The target is a SnoaL-like domain-containing protein from Nonomuraea, or possibly a single domain of it. The site consists mostly of loops and helices, with some strand residues, and the binder is an antibody Fv made of a VH and a VL chain.

Target sequence: MVQPHPWIEGYVRAWNSNDPDDIAALFTENAVYYTEPYSSPWQGRDDIVREWLGRQDKPGEATFEWHPVCVTEDVSVIQGVTTYPDKTYSNLWVIRFAPDGRCREFTEWWMRHDAK

Starting design: VH: QVQLVQSGGEVKKPGASVKVSCKASGYTITDSQISWVRQAPGQGLEWMGWILPVLGITNYEQKFQGRVTMTTDTSTGTAYMELRSLTSDDTAVYYCARSPLPTDDDPTSLHMDVWGQGTTVTVSS VL: DIQLTQSPDSLAVSLGERATINCKSSQSLFYDEKNGDALAWYQQKPGQPPKLLIYWASNRASGVPDRFSGSGSGTDFTLTISSLQAEDVAVYYCQQVVTVRWTFGGGTKVDIK

Folding the sequences together gives this model.
């Protein structure tokens, strides 16, 4: 069973660094990244890096806390909370691993705690 | 001249642990995945699990889950496999092997193209 | 989980004759259209670590003699040694890497008759 913790630590590292190499290390060459479940995905690692950098957060702008919901052989579902200074999101991530241990498909759901 | 050089053979008592090292040279360990494979006397190859050094991601075969820990030290280019609560059934030669990460330019990607020389672990009372 | 069944368990072949080793998978090993099937073959001589012979079902690894060939697709794969040499006495293993959990076949011992 592929353990999600190191991958998510890598994701958070990339989130804070916005280093193209940190982003690229997470994904297979042909990985697919859905920013919402029905969106047109970022297709391929080069596109993922480019789109991520175009939408990057400032280092340290957000904090992320999470726990696993379901861990199968090659799929992890985790639930999280992303906190910015002025807004908070609930997250659900679906992480599908390739045989080499990198992510081949990533899907995120997010819902703003907008009740303010 | 890509090489994986493993630590020397060990004799252990039941209930002990063993930690085998695997030093990569001639390439950067984070450009590959590392598997651990063991072979009991007269038996076939048994995949124990892999580690992806660039992120530290692991996948262990179910029979070893809870008894095995695979780690890397990327600063020294060394992979480690620790097996705990040893029994005589753990007597085997332990191999590390690399698999290059898949790219368009690497025709052997995902396949174990370089193997360590093996480390004999003997568990006896 | 994917099981690989090799046959035969052992075979004896005269020098210069053809040796044929089969590997059958419980599930398709198709990886993608670019690469094909994620099936490898390894040779292990006594007292040595395994050595990669064939990757992606049919490609010879660097330094592997032309007498070794891999074929097959989906669930059925074959390693052929077209003209057995003395140095080919070894155990041969198939392996799949199509999923995150990797598996080996049970091995086929090849001897000189």
């Amino acid at each position: 069973m592929v353990q999600p913790h190191p991958w998510i630590e890598g994701y958070v590292r990339a989130w804070n660094s916005n280093d193209p190499d940190d982003i690229a290390a997470l994904f297979t060459e042909n990985a697919v990244y859905y920013t919402e479940p029905y969106s047109s995905p970022w297709q391929g690692r080069d596109d993922i890096v480019r789109e991520w950098l175009g939408r990057q957060d400032k280092p340290g702008e957000a904090t992320f806390e999470w726990h696993p919901v379901c861990v199968t052989e090659d799929v992890s579902v985790i639930q999280g909370v992303t906190t910015y200074p002025d807004k908070t999101y609930s997250n659900l991530w679906v992480i599908r691993f390739a045989p080499d241990g990198r992510c081949r498909e990533f899907t995120e759901w997010w819902m703003r705690h907008d009740a303010k | 001249q890509v090489q994986l050089v493993q630590s020397g053979g060990e004799v252990k008592k039941p209930g002990a642990s063993v930690k085998v090292s695997c030093k990569a040279s001639g390439y950067t360990i984070t450009d590959s995945q590392i598997s651990w494979v063991r072979q009991a006397p007269g038996q076939g190859l048994e995949w124990m699990g892999w580690i992806l050094p660039v992120l530290g991601i692991t996948n262990y075969e179910q029979k070893f889950q809870g008894r095995v820990t695979m780690t890397t030290d990327t600063s020294t280019g060394t992979a480690y496999m620790e097996l705990r609560s040893l029994t005589s059934d753990d007597t085997a030669v332990y191999y590390c092997a690399r698999s290059p990460l898949p790219t368009d330019d690497d025709p052997t990607s995902l396949h174990m193209d370089v193997w360590g020389q093996g480390t004999t672990v003997t568990v006896s009372s | 989980d994917i099981q690989l069944t090799q046959s035969p368990d052992s075979l004896a072949v005269s020098l210069g004759e053809r040796a044929t080793i089969n590997c059958k998978s419980s599930q398709s090993l198709f990886y993608d259209e670019k690469n094909g099937d994620a099936l490898a073959w390894y040779q292990q001589k006594p007292g040595q670590p395994p050595k990669l012979l064939i990757y992606w079902a049919s490609n010879r690894a660097s330094g592997v003699p032309d007498r070794f060939s891999g074929s097959g697709s989906g669930t059925d794969f074959t390693l052929t040694i077209s003209s057995l040499q003395a140095e080919d006495v070894a155990v041969y293993y198939c392996q799949q890497v199509v999923t995150v959990r990797w598996t080996f076949g049970g091995g086929t011992k090849v001897d000189i008759k």

All structures and binding outcomes here are computed rather than measured. Residues are numbered sequentially along each chain, not by an antibody scheme.

In the starting model, the target stretch from Phe97 to Arg102 lies among loops from both antibody chains. CDR-H2 also reaches the target's N-terminus and its helical residues Pro6, Trp7, Ala25 and Leu26, while CDR-L3 meets target Glu73 and Asp74. Each step tests a mutation against the reference, meaning the best design so far, which at first is the starting design.

Q: Would VL V100N, in CDR-L3, help or hurt the interaction with the target?

A: It is predicted to hurt badly. In the reference, VL Val100 rests against target Val2, Glu73, Asp74 and Phe97. With asparagine the complex cannot be modelled reliably, so there are no new contacts to interpret. A plausible inference is that a polar amide is a poor partner for the nonpolar side chains of target Val2 and Phe97. Valine stays.

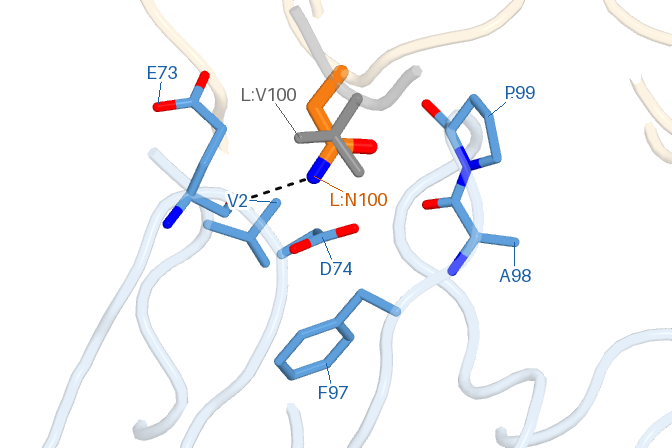
VL V100N is shown with the old side chain in gray, the new one in orange, and target residues including Val2, Glu73, Asp74 and Phe97 in blue. These views use one predicted model apiece and draw its polar contacts as dashes; the text goes by what most predictions agree on, which may be fewer bonds.

Q: Suppose the binder takes VH T58Q, in CDR-H2. Is it worth it?

A: Not for binding, where little change is expected. Threonine only grazes target Met1, Val2 and Gln3, and glutamine does the same despite its greater length. VH Trp50 picks up a contact with target Asp100, to no evident benefit. The reference is unchanged.

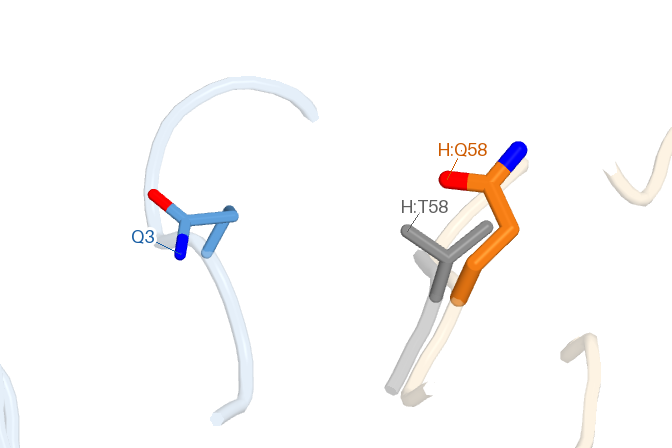
VH T58Q is shown beside target Gln3.

Q: Is the interaction with the target likely to be reinforced by VL V100R, in CDR-L3?

A: No, it is predicted to be severely undermined. Arginine hydrogen-bonds to the backbone of target Thr72 and Glu73 and lies against Phe97, Pro99 and Gly101, but it gives up valine's contact with target Val2. Elsewhere, VH Trp50 also parts from target Val2, VH Asn59 loses its hydrogen bond to target Met1, and VH Pro102 leaves target Asp100. The long, charged side chain seems to make its new bonds at the expense of the surrounding fit. Valine is retained.

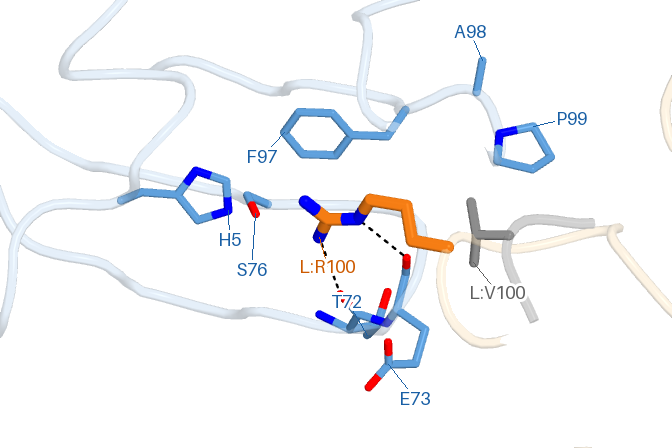
VL V100R is shown with target residues including Thr72, Glu73, Phe97 and Pro99.

Q: Is the effect of VH L52I, in CDR-H2, best classified as increased, decreased or unchanged binding?

A: Decreased, by a large predicted margin. VH Leu52 sits against target Gly101 and Arg102, whereas the isoleucine variant yields no trustworthy placement on the target. The two side chains match in size and are both nonpolar, but isoleucine branches closer to the backbone, which suggests that shape matters here. The reference keeps leucine.

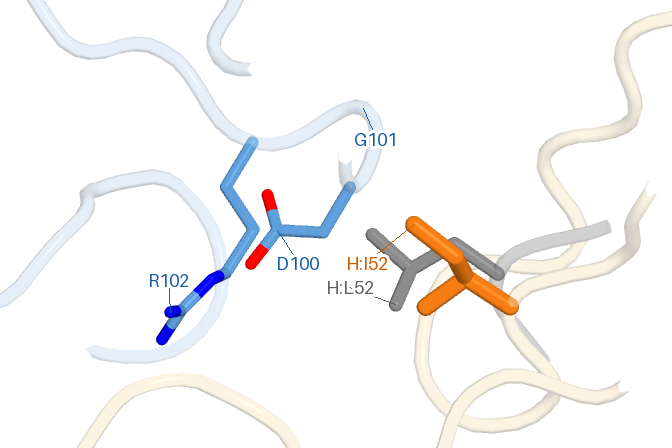
VH L52I is shown with target Asp100, Gly101 and Arg102.

Q: Would VH T103A, in CDR-H3, help or hurt the interaction?

A: Neither, really, according to the prediction. Threonine only brushes target Glu29, and alanine makes no consistent contact with the target. In this reference there is apparently little to lose by trimming the side chain. The mutation is not carried forward.

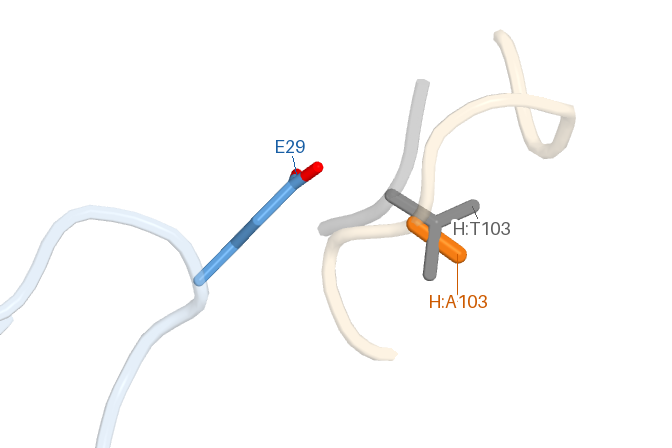
VH T103A is shown near target Glu29.

Q: Consider VH N59D, in CDR-H2. Is it worth making?

A: Probably not, since binding is predicted to fall sharply. Asparagine hydrogen-bonds to the backbone of target Met1 and touches Val2. Aspartate preserves both interactions and adds packing against Met1. Elsewhere, VL Val100 gains contact with target Pro99, and VH Pro102 loses contact with target Asp100. These small shifts do not explain so large a drop. The added negative charge may be costly at this spot, but that is conjecture. Asparagine stays.

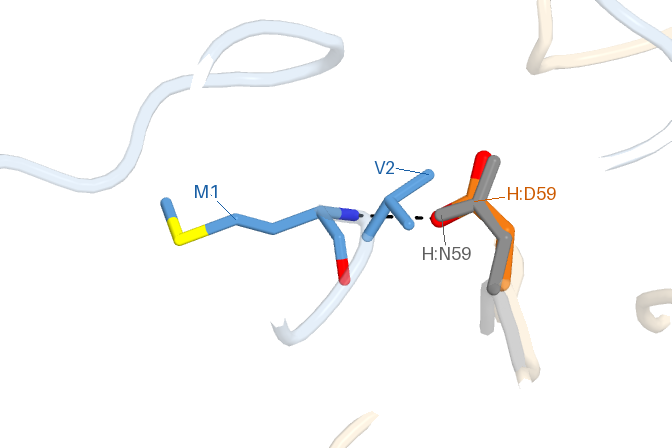
VH N59D is shown with target Met1 and Val2.

Q: Is VH P102D, in CDR-H3, likely to reinforce the interaction?

A: Yes, the prediction is for stronger binding. Proline simply leans on target Asp100, while aspartate forms salt bridges with target Arg45 and Arg102. It also comes close to the like charge of target Glu29, but attraction to the arginines presumably outweighs that repulsion.

The effects spread beyond the mutated position. VH Trp50 gains a hydrogen bond to the backbone of target Pro99 and a contact with Asp100, and VH Asp104 settles against target Glu29. This design becomes the reference.

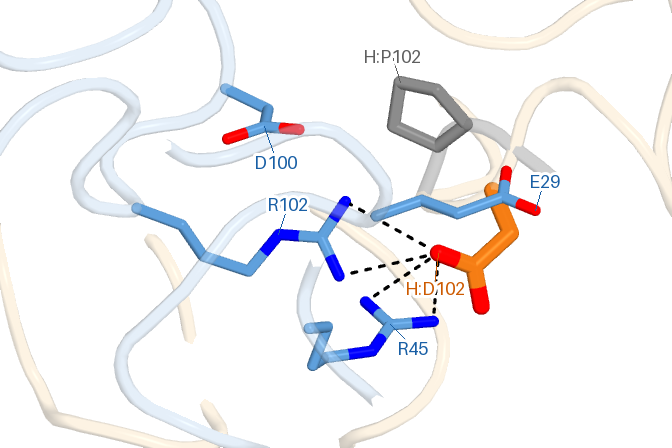
VH P102D is shown with target Glu29, Arg45, Asp100 and Arg102.

Q: Does VH Q33N, in CDR-H1, leave binding increased, decreased or unchanged?

A: Increased, as computed. Glutamine hydrogen-bonds to the backbone of target Pro99 and Asp100. The shorter asparagine lets go of Pro99 but keeps the bond to Asp100 and the packing against it. Meanwhile VH Asp102 comes into contact with target Glu29, VH Thr103 gains a hydrogen bond to that same residue, and VL Asp1 draws near the like charge of target Glu73.

The shorter amide may let CDR-H3 seat more closely, so that a bond lost locally is repaid elsewhere. The reference now carries VH Q33N/P102D.

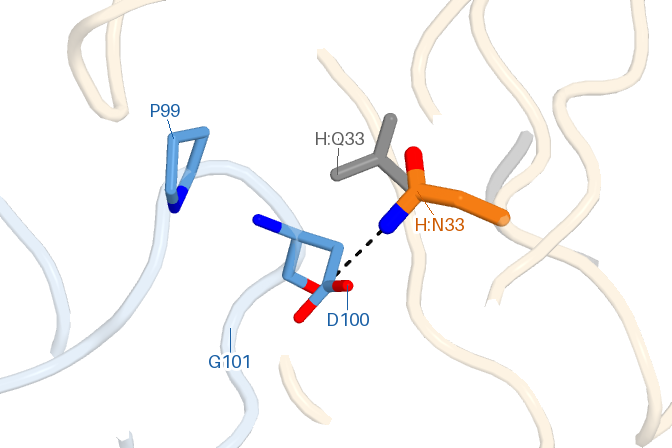
VH Q33N is shown with target Pro99, Asp100 and Gly101.

Q: Would VH L52Q, in CDR-H2, help or hurt the interaction?

A: Hurt, and the predicted loss is large. Where leucine fits against target Gly101 and Arg102, glutamine only skims Ala25, Asp100 and Arg102. Its neighbours shift too: VH Leu55 trades target Ala25 for Trp7, and VH Ile57 trades target Pro6 for Gly101. The backbone of VH Leu101 loses its hydrogen bond to target Arg102, although that of VH Asp102 gains one to target Asp100. Leucine's nonpolar shape may help hold this region in register. The mutation is dropped.

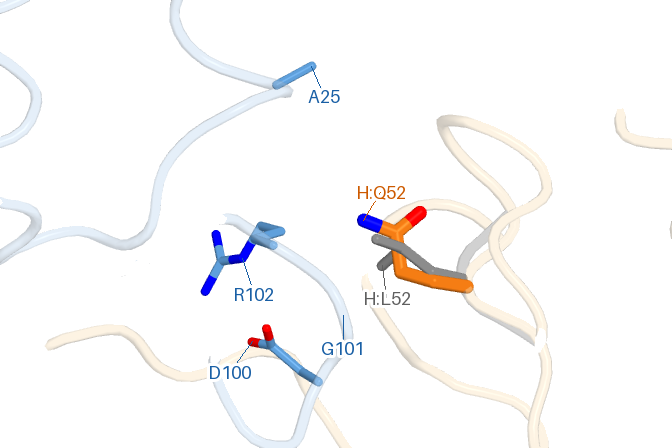
VH L52Q is shown with target Ala25, Asp100, Gly101 and Arg102.

Q: What about VL V98L, in CDR-L3? Is it worthwhile?

A: Not for binding, which is expected to stay about the same. Valine has only a glancing contact with target Pro99, and leucine's extra carbon does not turn that into anything firmer. The reference stands.

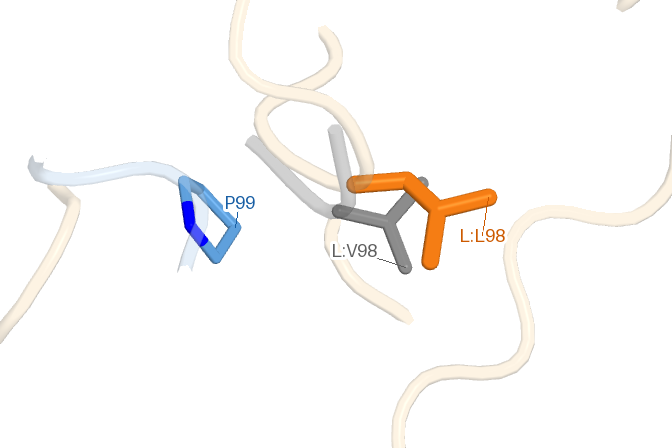
VL V98L is shown beside target Pro99.

Q: Is the interaction likely to be reinforced by VL T99H, in CDR-L3?

A: No, the prediction leaves it much as it is. Threonine lightly touches target Pro99, whereas histidine lies against target Glu73. VL Asp1 is no longer close to that glutamate, but VH Thr103 loses its side-chain hydrogen bond to target Glu29. These changes may cancel, or each may be minor. Threonine is kept.

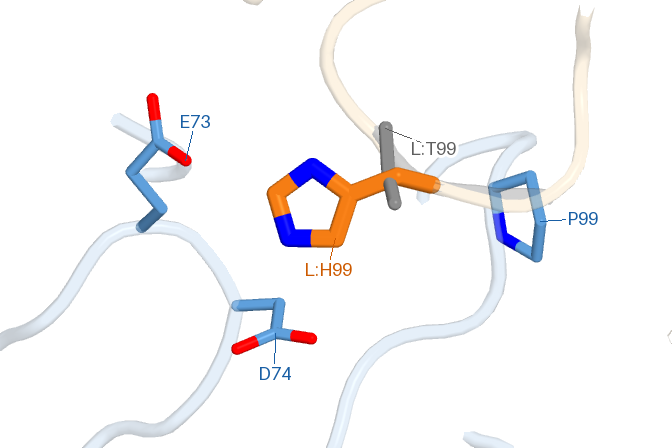
VL T99H is shown with target Glu73, Asp74 and Pro99.

Q: How should binding after VL Y31I, in CDR-L1, be classified: increased, decreased or unchanged?

A: Essentially unchanged in the model. Tyrosine rests on target Pro99, while isoleucine finds no lasting contact, and the side-chain hydrogen bond from VH Thr103 to target Glu29 again disappears. Neither interaction seems essential, so a contact visible in a structure need not contribute much. The reference keeps tyrosine.

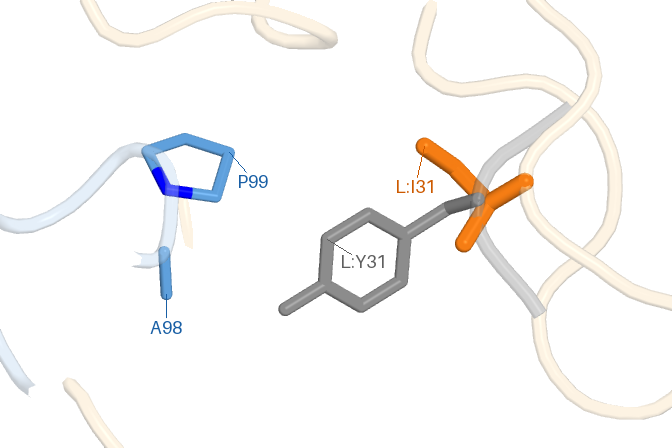
VL Y31I is shown with target Ala98 and Pro99.

Q: Would VH D102P, which restores the original CDR-H3 proline with VH Asn33 now in place, help or hurt?

A: It is predicted to hurt. Aspartate's salt bridges to target Arg45 and Arg102 vanish, and proline makes only faint contact with target Glu29, Asp100 and Arg102. The backbone of VH Leu101 loses its hydrogen bond to target Arg102, and VH Thr103 loses its backbone and side-chain bonds to target Glu29. Aspartate is thus favoured over proline with either glutamine or asparagine at VH position 33, which supports the charge-pairing explanation. It remains in the reference.

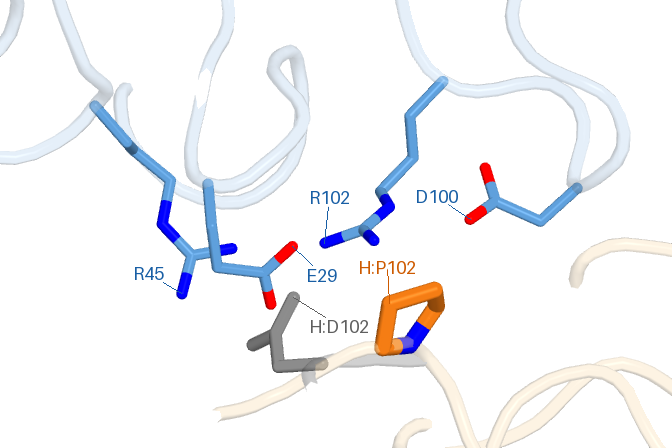
VH D102P is shown with target Glu29, Arg45, Asp100 and Arg102.

Q: Take VH L52H, in CDR-H2. Is it worth it?

A: Probably not. Binding is predicted to fall, though not as steeply as in the isoleucine and glutamine steps. Histidine keeps leucine's contact with target Arg102 but not the one with Gly101, which VH Ile57 picks up. VL Trp102 comes away from target Pro99, and VL Asp1 from target Glu73. A flat, polar ring apparently reproduces only part of leucine's fit, and leucine stays.

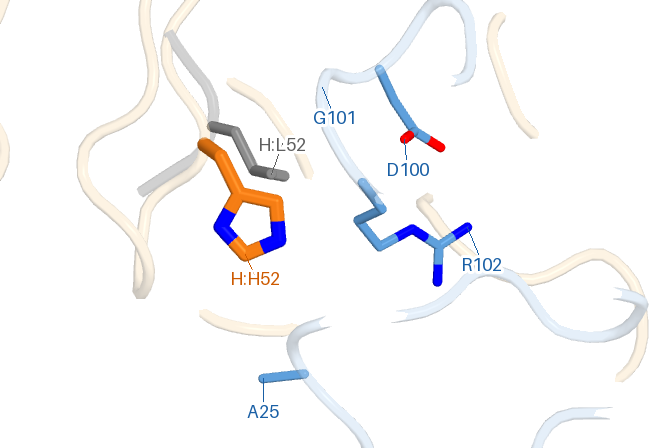
VH L52H is shown with target Ala25, Asp100, Gly101 and Arg102.

Q: Is VH D104T, in CDR-H3, likely to reinforce the interaction?

A: No, predicted binding is left about as it is. Aspartate touches target Glu29 and hydrogen-bonds to it through its own backbone, but also places a negative charge beside it. Threonine has no persistent contact with the target. Relief from repulsion may offset the lost contacts. The mutation is not adopted.

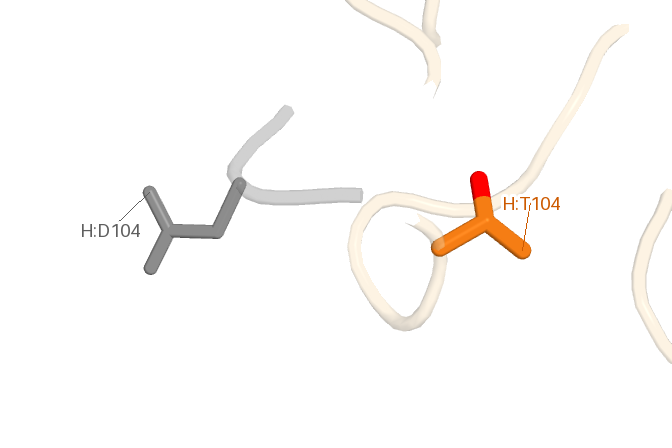
VH V-domain mutation D104T is shown with the old binder laid onto the new pose and no target residue close enough to draw.

The best design overall carries VH Q33N/P102D with an unchanged VL, and it is predicted to bind far better than the starting design. Its interface is modelled with confidence, although real binding is untested.

Final design: VH: QVQLVQSGGEVKKPGASVKVSCKASGYTITDSNISWVRQAPGQGLEWMGWILPVLGITNYEQKFQGRVTMTTDTSTGTAYMELRSLTSDDTAVYYCARSPLDTDDDPTSLHMDVWGQGTTVTVSS VL: DIQLTQSPDSLAVSLGERATINCKSSQSLFYDEKNGDALAWYQQKPGQPPKLLIYWASNRASGVPDRFSGSGSGTDFTLTISSLQAEDVAVYYCQQVVTVRWTFGGGTKVDIK

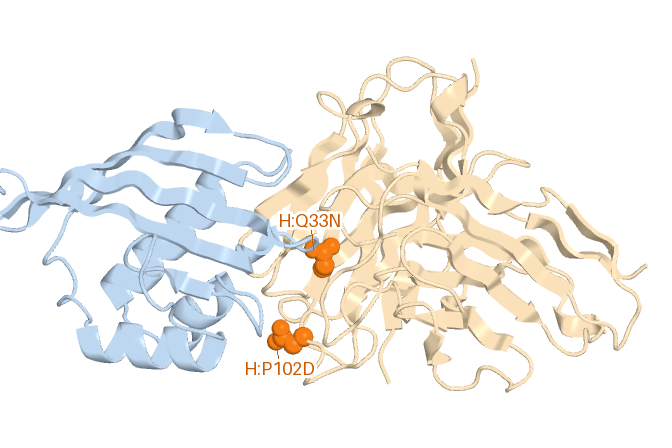
The whole final complex is shown with the target in pale blue, the binder in pale orange and the side chains that differ from the start as orange spheres.

The predictions favour a binder that closely surrounds target Pro99 through Arg102 and pairs with the positive charge there. That means aspartate at VH position 102, facing target Arg45 and Arg102, and the short amide of asparagine at VH position 33, bonded to the backbone of target Asp100. They also favour leucine at VH position 52 against target Gly101 and Arg102, neutral asparagine at VH position 59 by the target's N-terminus, and small, nonpolar valine at VL position 100 beside target Val2. In the final model, VH Trp50 and VL Trp102 hydrogen-bond to the backbone of target Pro99, and VL Arg101 forms a salt bridge with target Glu73, but no step tests these binder residues.

The changes to avoid, by these predictions, are isoleucine, glutamine or histidine at VH position 52, aspartate at VH position 59, a return to proline at VH position 102, and asparagine or arginine at VL position 100. The substitutions tried at VH positions 58, 103 and 104 and VL positions 31, 98 and 99 make little computed difference, so these appear to be the more forgiving places to vary.